# Antibody Fv changes against a GreA/GreB family elongation factor

Target, the GreA/GreB family elongation factor from Alloalcanivorax: MIADIDTRVWIIDLDHGGEMDFVLVEPARAKPNRRLISILSPFGEALFGARVGDMVHPRFLGHEYSVLIKRVEPWRESDHE

Starting Fv, numbered sequentially along each chain: VH: EVQLVESGGGLVQPGGSLRLSCAASGFISKDSYISWVRQAPGKGLEWVATIRLSDSDTYYLDSVKGRFTISRDSSKNTLYLQMNSLRAEDTAVYYCAPDAVSKDGYWGQGTLVTVSS VL: DIQMTQSPSSLSASVGDRVTITCKASQNIIIFLAWYQQKPGKAPKTLIYLASYLHTGVPSRFSGSGSGTDFTLTISSLQPEDFATYFCLQFLSETETFGQGTKVEIK

Co-folded model of the target and the binder:
Amino acid sequence: MIADIDTRVWIIDLDHGGEMDFVLVEPARAKPNRRLISILSPFGEALFGARVGDMVHPRFLGHEYSVLIKRVEPWRESDHE
Amino acid sequence: EVQLVESGGGLVQPGGSLRLSCAASGFISKDSYISWVRQAPGKGLEWVATIRLSDSDTYYLDSVKGRFTISRDSSKNTLYLQMNSLRAEDTAVYYCAPDAVSKDGYWGQGTLVTVSS
Amino acid sequence: DIQMTQSPSSLSASVGDRVTITCKASQNIIIFLAWYQQKPGKAPKTLIYLASYLHTGVPSRFSGSGSGTDFTLTISSLQPEDFATYFCLQFLSETETFGQGTKVEIK
């Protein structure tokens, strides 16, 4: 499974040890406050195409982060209303 | 720093039910998960169930699936393990544990569940 | 399910010795492994997360290494308070799995 449109992606912050999850969507469906992240955003671009175990380096607000992909699952908006 | 305190253990007959509580002090991020882990007398650790705080998704050890339910009450900062159809092999100390990537989280001290006629 | 096998099951060592405990996963778990210490009658304590990162307050004599299927916990100079049982845990999958434990006894 790869991180793609309509996938839920769990990441681990390698510097601080926290686990977070996001859903990748096309730009028109982005809702950052609900963790629906555009694949064209800098953060979403870094995750797009990643596999479990990949280390990726998204940039956000001028900072580069190191994150580890822990889990990728298909996501459907109708399942999470 | 998060402290976890378990309660609700006791003696129960096979087929009975028991609800364990895990009270948390301090802040628990919605990005965390909390687990129940058990240890039979003189044995090793066995993962039982996990709840993810971001979406309340739950995961279970196969042998307890359908009998145990993990849940939470975020207004009380408390998690629960409802245990139904208890069996002798469920006898253990039950711990409430922080997620495995928490660099400053601490396990609770455990609560004993004894399932015996 | 991913199985975790620890070696040895028990060991005896003297204060000051270097102690090595290994944990082997039945499949690739990358670095999604943690180490725990449990003293008799006490709750487990986290020592190491993500194979090599020290939990807050853990003495620097503890270190972890490895990736994939083979992992090692090392105590560089054993102290009397290190008498305990040590467990590894894989947390790559939704259903987590502990190793069977390694009991460390101080001579």
């Amino acid at each position: 499974m790869i991180a793609d449109i309509d996938t839920r992606v769990w990441i681990i912050d390698l510097d601080h040890g926290g686990e977070m999850d996001f859903v990748l969507v096309e730009p028109a469906r982005a809702k950052p406050n609900r963790r629906l992240i555009s694949i064209l955003s800098p953060f979403g671009e870094a995750l797009f195409g990643a596999r479990v175990g990949d280390m990726v380096h998204p940039r956000f607000l001028g900072h580069e982060y190191s994150v580890l992909i822990k889990r990728v699952e298909p996501w459907r908006e109708s399942d999470h209303e | 720093e998060v402290q976890l305190v378990e309660s609700g253990g006791g003696l129960v007959q096979p087929g009975g039910s028991l609800r364990l509580s895990c009270a948390a002090s301090g802040f628990i991020s919605k990005d965390s998960y909390i687990s129940w882990v058990r240890q039979a007398p003189g044995k090793g650790l066995e993962w039982v169930a996990t709840i993810r705080l971001s979406d309340s998704d739950t995961y279970y050890l196969d042998s307890v699936k359908g009998r145990f339910t993990i849940s939470r009450d975020s207004s009380k900062n408390t998690l629960y393990l409802q245990m139904n159809s208890l069996r002798a092999e469920d006898t253990a100390v039950y711990y409430c544990a922080p997620d495995a990537v928490s660099k400053d989280g601490y396990w609770g001290q455990g609560t004993l569940v004894t399932v015996s006629s | 399910d991913i199985q975790m096998t620890q070696s040895p099951s028990s060991l005896s060592a003297s204060v000051g010795d270097r102690v090595t405990i290994t944990c082997k996963a039945s499949q690739n778990i990358i670095i999604f492994l943690a180490w725990y210490q449990q003293k008799p009658g006490k709750a487990p304590k986290t020592l190491i997360y993500l194979a090599s990162y020290l939990h807050t307050g853990v003495p620097s004599r503890f270190s972890g290494s490895g990736s994939g299927t083979d992992f090692t916990l090392t105590i560089s100079s054993l102290q009397p308070e290190d008498f305990a049982t040590y467990f590894c845990l894989q947390f790559l999958s939704e259903t987590e799995t502990f190793g069977q434990g390694t009991k460390v006894e101080i001579k």

None of these binders was made or assayed; all structures and binding effects are predictions.

Mutant 1. Heavy D31F, in CDR-H1, gave higher predicted affinity than the starting design. The aspartate had rested against target M20 and formed a salt bridge with target R35, but it also lay near the negative target D21. The phenylalanine made no lasting contact. Next door, heavy S32 gained packing and a hydrogen bond to the backbone of target E19, while heavy Y59 lost its hydrogen bond to target R71. The benefit may have come from relieved charge repulsion or from a resettled loop. The change was carried forward.

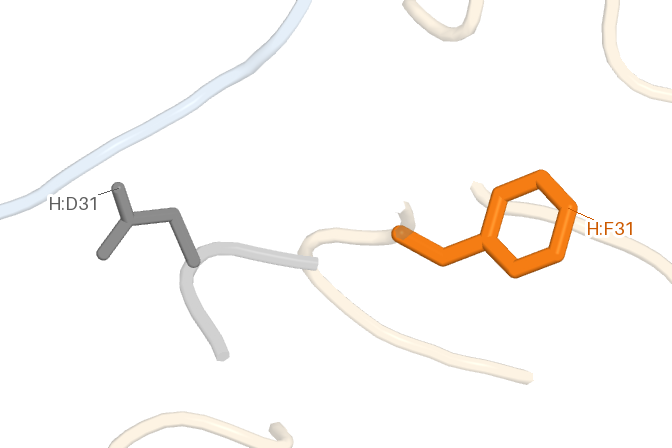
Heavy D31F, with the old binder laid onto the new pose, the old side chain gray and the new one orange; target residues, blue in close-ups, are too distant to be drawn here. These views use one predicted model apiece and draw its polar contacts as dashes; the text goes by what most predictions agree on, which may be fewer bonds.

Mutant 2. With heavy R52V, in CDR-H2, predicted affinity was much lower than for the running best. The arginine had lain against target W10, despite the nearby positive charge of target R71. The valine mutant could not be placed reliably on the target, so its contacts were unknown. A short, branched side chain probably could not cover the tryptophan as arginine had. Arginine stayed.

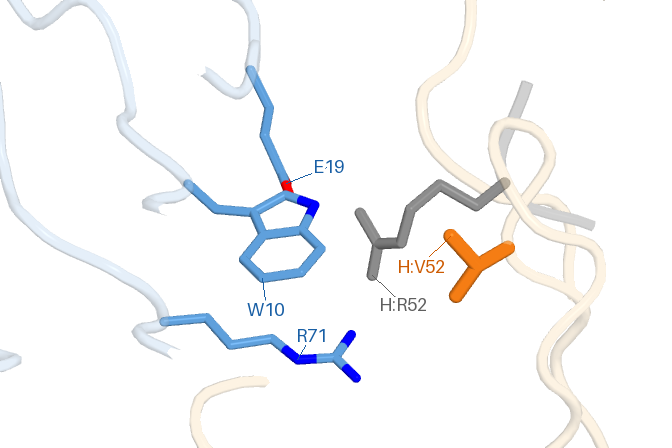
Heavy R52V with target W10, E19 and R71.

Mutant 3. Light F32Y, in CDR-L1, lowered predicted affinity and was dropped. The phenylalanine had sat against target I12, L68 and K70, whose hydrocarbon portions suit a nonpolar ring. The model gave no trustworthy arrangement with tyrosine. Since the two residues differ only by a hydroxyl, the site may have lacked either the room or a hydrogen-bond partner for that group.

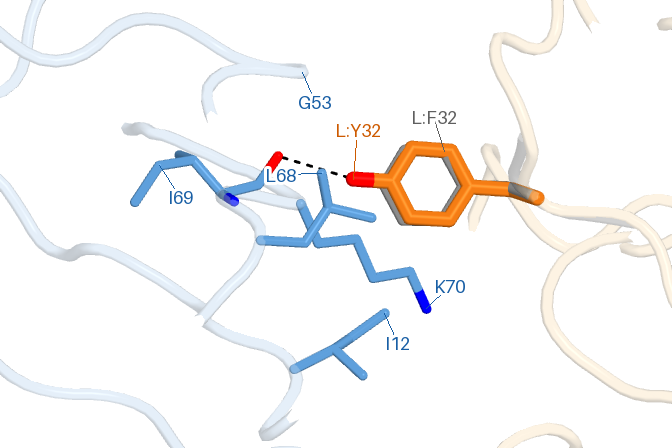
Light F32Y with target I12, G53, L68, I69 and K70.

Mutant 4. Heavy S54R in CDR-H2 and light I30L in CDR-L1 were made together, and predicted affinity came out much lower. Heavy S54 had hydrogen-bonded to target D21, and light I30 had contacted target V52 and G53. No dependable complex emerged for the pair. A bulky cation may have fitted poorly, or leucine's different branching may have spoiled the packing, but the effects could not be separated. Neither change was kept.

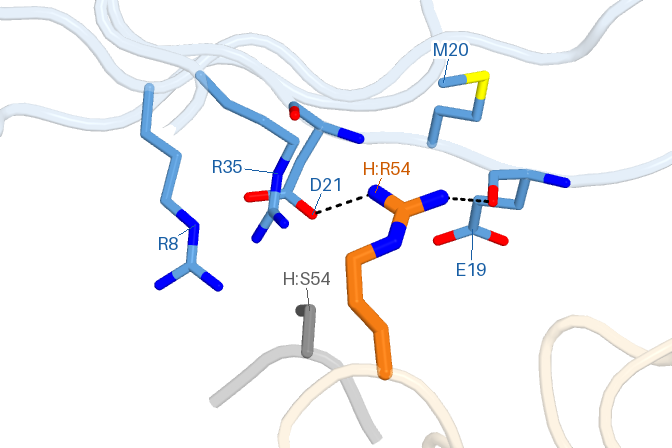
Heavy S54R with target R8, E19, M20, D21 and R35.

Mutant 5. The framework change light Y49L led to lower predicted affinity. The tyrosine had only grazed target G17, and leucine had no persistent contact. So small a difference did not readily explain the result, though the ring may have helped support the neighbouring binder loops. The running best retained tyrosine.

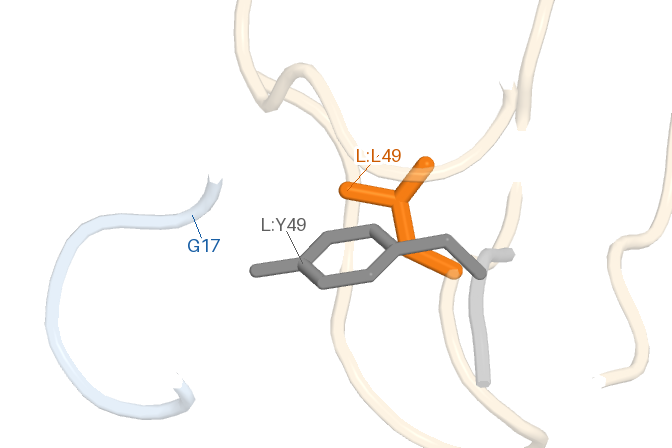
Light Y49L beside target G17.

Mutant 6. Heavy S32G, in CDR-H1, left predicted affinity about the same. Serine had packed against target E19 and hydrogen-bonded to its backbone, whereas glycine hardly reached it. Meanwhile, heavy R52 gained a salt bridge with target E73. Either the serine's contacts were worth little or the new charge pair made up for them. The change was not adopted.

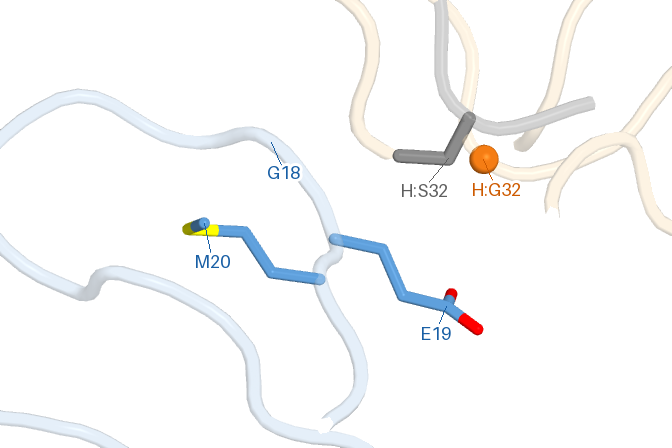
Heavy S32G with target G18, E19 and M20.

Mutant 7. Light L50V, in CDR-L2, raised predicted affinity. Leucine had contacted target I12, and valine, although smaller, met both target I12 and L14. Its compact shape plausibly fitted this nonpolar patch better. Elsewhere, light F32 reached target V52, heavy R52 gained the salt bridge with target E73, and the hydrogen bond from heavy S32 moved from the backbone of target E19 to its side chain. Heavy S54 lost its bond to target D21. These wider adjustments may also have contributed. This mutant became the running best.

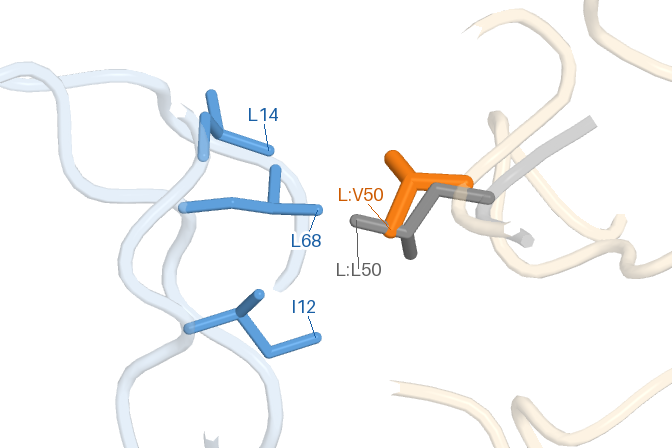
Light L50V with target I12, L14 and L68.

Mutant 8. Combining heavy Y33W in CDR-H1 with light F91G in CDR-L3 made predicted affinity much lower. Heavy Y33 had only brushed target E19, while light F91 had packed against target K70 and hydrogen-bonded to it through its own backbone. The mutant's position on the target was uncertain. Glycine removed a ring and may have loosened that backbone, but crowding by the larger tryptophan was also possible. Both changes were discarded.

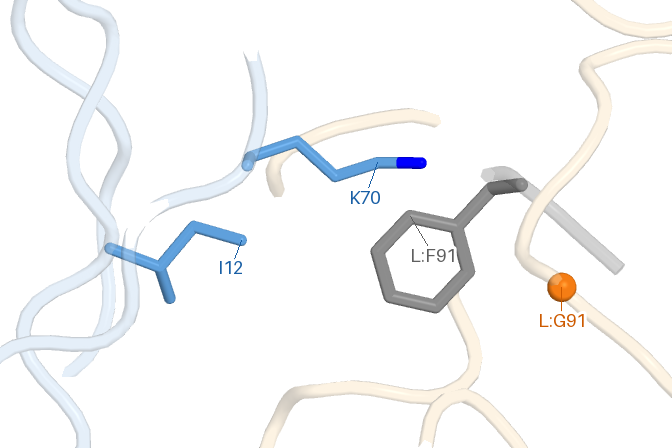
Light F91G with target I12 and K70.

Mutant 9. For light I30V, in CDR-L1, predicted affinity was lower. Valine touched target G53 just as isoleucine had, but light F91 no longer packed against target K70. Isoleucine's extra carbon may have helped seat the light-chain loops, an indirect role that its own contact would not reveal. Isoleucine was retained.

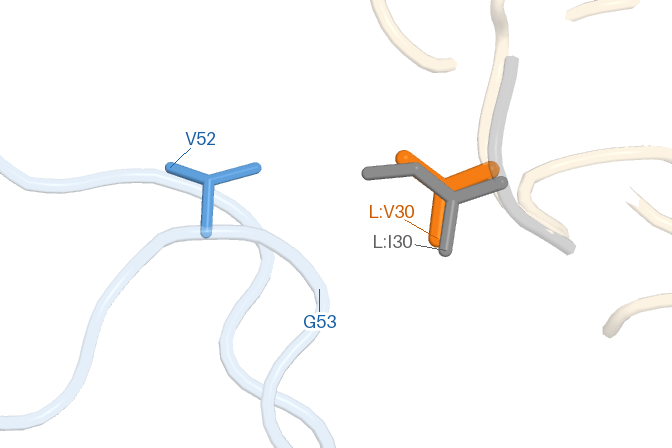
Light I30V with target V52 and G53.

Mutant 10. Light I30E, at the same position, gave much lower predicted affinity and was set aside. Glutamate still lay against target G53. However, heavy R52 lost its salt bridge with target E73, light Y49 lost a hydrogen bond it had by then formed to the backbone of target G17, and heavy S32 switched back to the backbone of target E19. Placing a charge against an uncharged surface probably carried a desolvation cost and shifted the Fv.

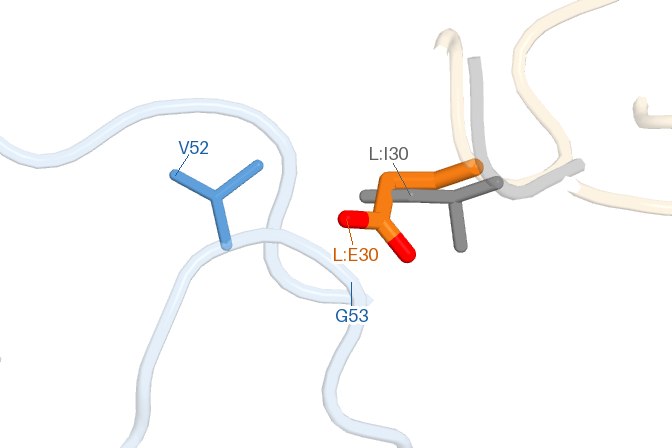
Light I30E with target V52 and G53.

Mutant 11. Light Y49S in the framework was paired with light Y53T in CDR-L2, and predicted affinity was far lower. In the running best, light Y49 had hydrogen-bonded to the backbone of target L14 and G17 and rested on the latter, while light Y53 lay against target L14. Neither replacement held a contact, and light F32 also came away from target V52 and G53. Serine and threonine kept a hydroxyl but apparently lacked the reach to meet this target loop. The share of each change was unresolved, and both tyrosines stayed.

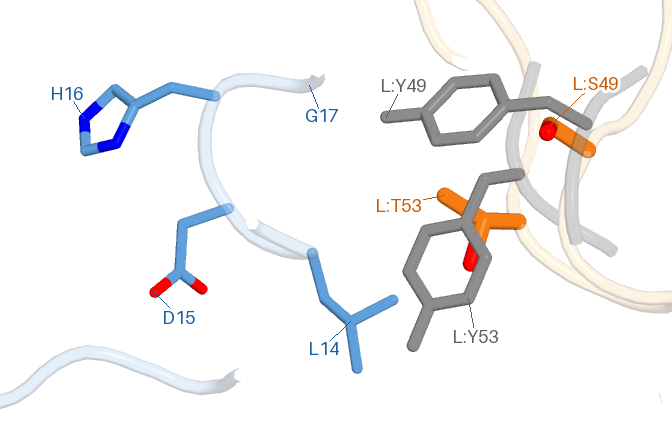
Light Y49S and Y53T with target L14, D15, H16 and G17.

Mutant 12. After heavy D55M, in CDR-H2, predicted affinity was essentially unchanged. Aspartate had made only glancing contact with target R8, whereas methionine packed against target R8 and W10. The added contact brought no evident benefit, perhaps because it was offset by removing a negative charge near the arginine. The running best stood.

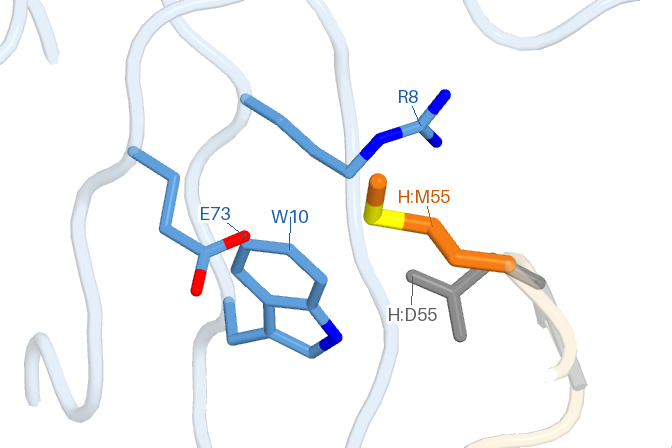
Heavy D55M with target R8, W10 and E73.

Mutant 13. Light I31Q in CDR-L1 and light E94D in CDR-L3 together produced higher predicted affinity. At light position 31, packing against target L68 gave way to a faint contact with target M55. At light position 94, aspartate gave up glutamate's packing against target R71 but kept the salt bridge, and it was no longer close to the negative target E73. Heavy S54 also gained a hydrogen bond to target W10. Keeping the attraction while shedding the repulsion was a plausible explanation, although neither change was tried alone. Both were carried forward.

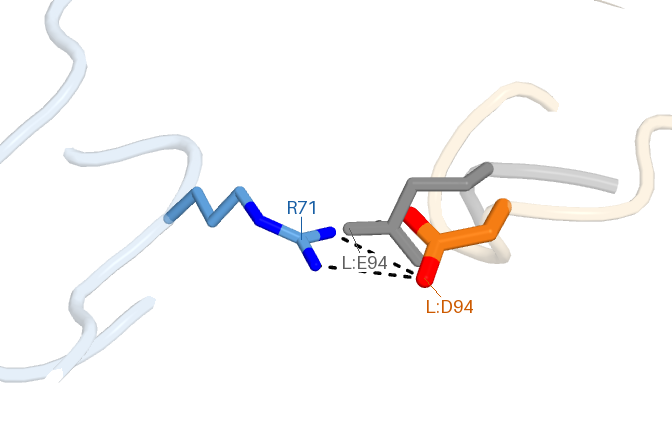
Light E94D beside target R71.

Mutant 14. Heavy R52N, in CDR-H2, resulted in much lower predicted affinity. Arginine had packed against target W10 and R71 and paired with target E73; asparagine only skimmed target R8 and W10. Heavy S54 also lost its bond to target W10. A new salt bridge between heavy D55 and target R8, and packing of heavy Y33 against target E19, did not compensate. As with valine, the shorter side chain seemed unable to span this surface. The change was rejected.

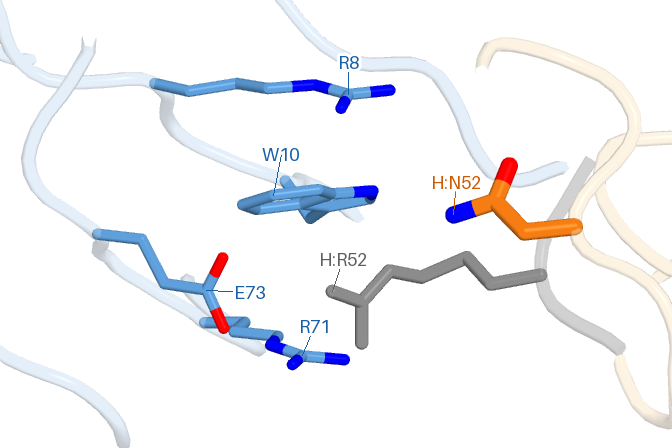
Heavy R52N with target R8, W10, R71 and E73.

Mutant 15. Light Q31M, in CDR-L1, made no appreciable difference to predicted affinity. Glutamine had scarcely met target M55, and methionine found no stable partner. That polar and nonpolar side chains fared alike suggested that this position contributed little directly in the running best. Glutamine remained.

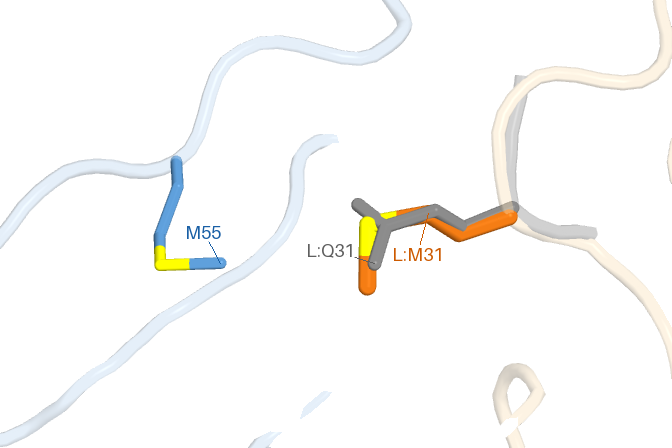
Light Q31M beside target M55.

Mutant 16. With light F32L, in CDR-L1, predicted affinity was lower. The ring had spread across target I12, V52, G53, L68 and K70, and leucine kept only the contact with K70. Across the interface, heavy R52 lost its hold on target R71 and E73 and came near the positive target R8, while heavy D55 gained a salt bridge to that arginine. Together with the tyrosine result, this suggested a need for a broad, flat side chain without a polar tip. Phenylalanine was kept.

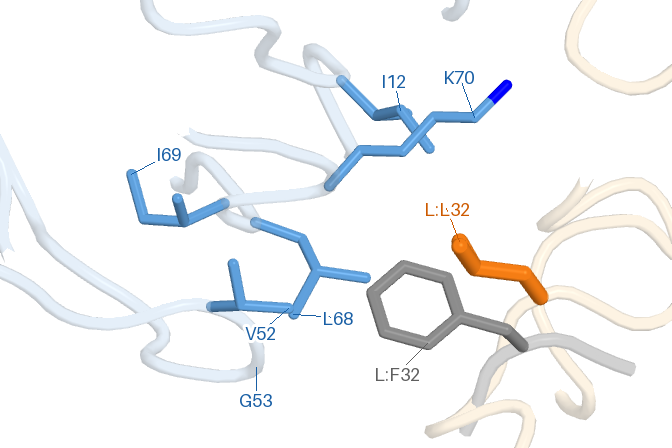
Light F32L with target I12, V52, G53, L68, I69 and K70.

The best design overall was mutant 13, carrying heavy D31F and light I31Q, L50V and E94D. Its predicted affinity was much higher than that of the starting design, and its interface was modelled with moderate confidence.

Final sequence: VH: EVQLVESGGGLVQPGGSLRLSCAASGFISKFSYISWVRQAPGKGLEWVATIRLSDSDTYYLDSVKGRFTISRDSSKNTLYLQMNSLRAEDTAVYYCAPDAVSKDGYWGQGTLVTVSS VL: DIQMTQSPSSLSASVGDRVTITCKASQNIIQFLAWYQQKPGKAPKTLIYVASYLHTGVPSRFSGSGSGTDFTLTISSLQPEDFATYFCLQFLSDTETFGQGTKVEIK

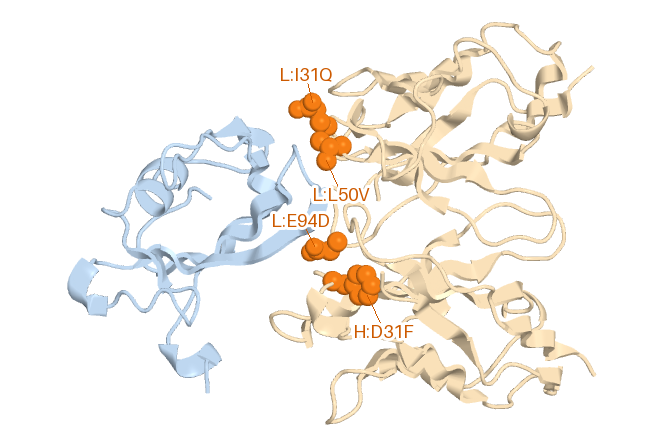
The whole final complex, with the target pale blue, the binder pale orange and the side chains that differ from the start as orange spheres.

The predictions favored a binder that covered the target's nonpolar patch around I12, L14, V52 and L68 with closely fitted light-chain residues: phenylalanine at 32, isoleucine at 30 and valine at 50. Along the target loop from L14 to G17 they favored tyrosine at light 49, and possibly at light 53. Light F91 held target K70, although it, like light Y53, was changed only as part of a pair.

Around target W10, R71 and E73, the predictions favored a long arginine at heavy 52 and, less certainly, a short acid at light 94 that reached R71 while avoiding E73. Phenylalanine was preferred to aspartate at heavy 31, even without a contact of its own. Heavy S32, D55 and light Q31 tolerated the replacements tried. Heavy Y59 and V101 also contacted the target but were never varied.

For predicted affinity, the things to avoid were shortening heavy R52, shrinking or hydroxylating light F32, trimming or charging light I30, and removing the ring of light Y49. Acidic side chains close to target D21 or E73 were also suspect, though removing the one at heavy 55 brought no gain.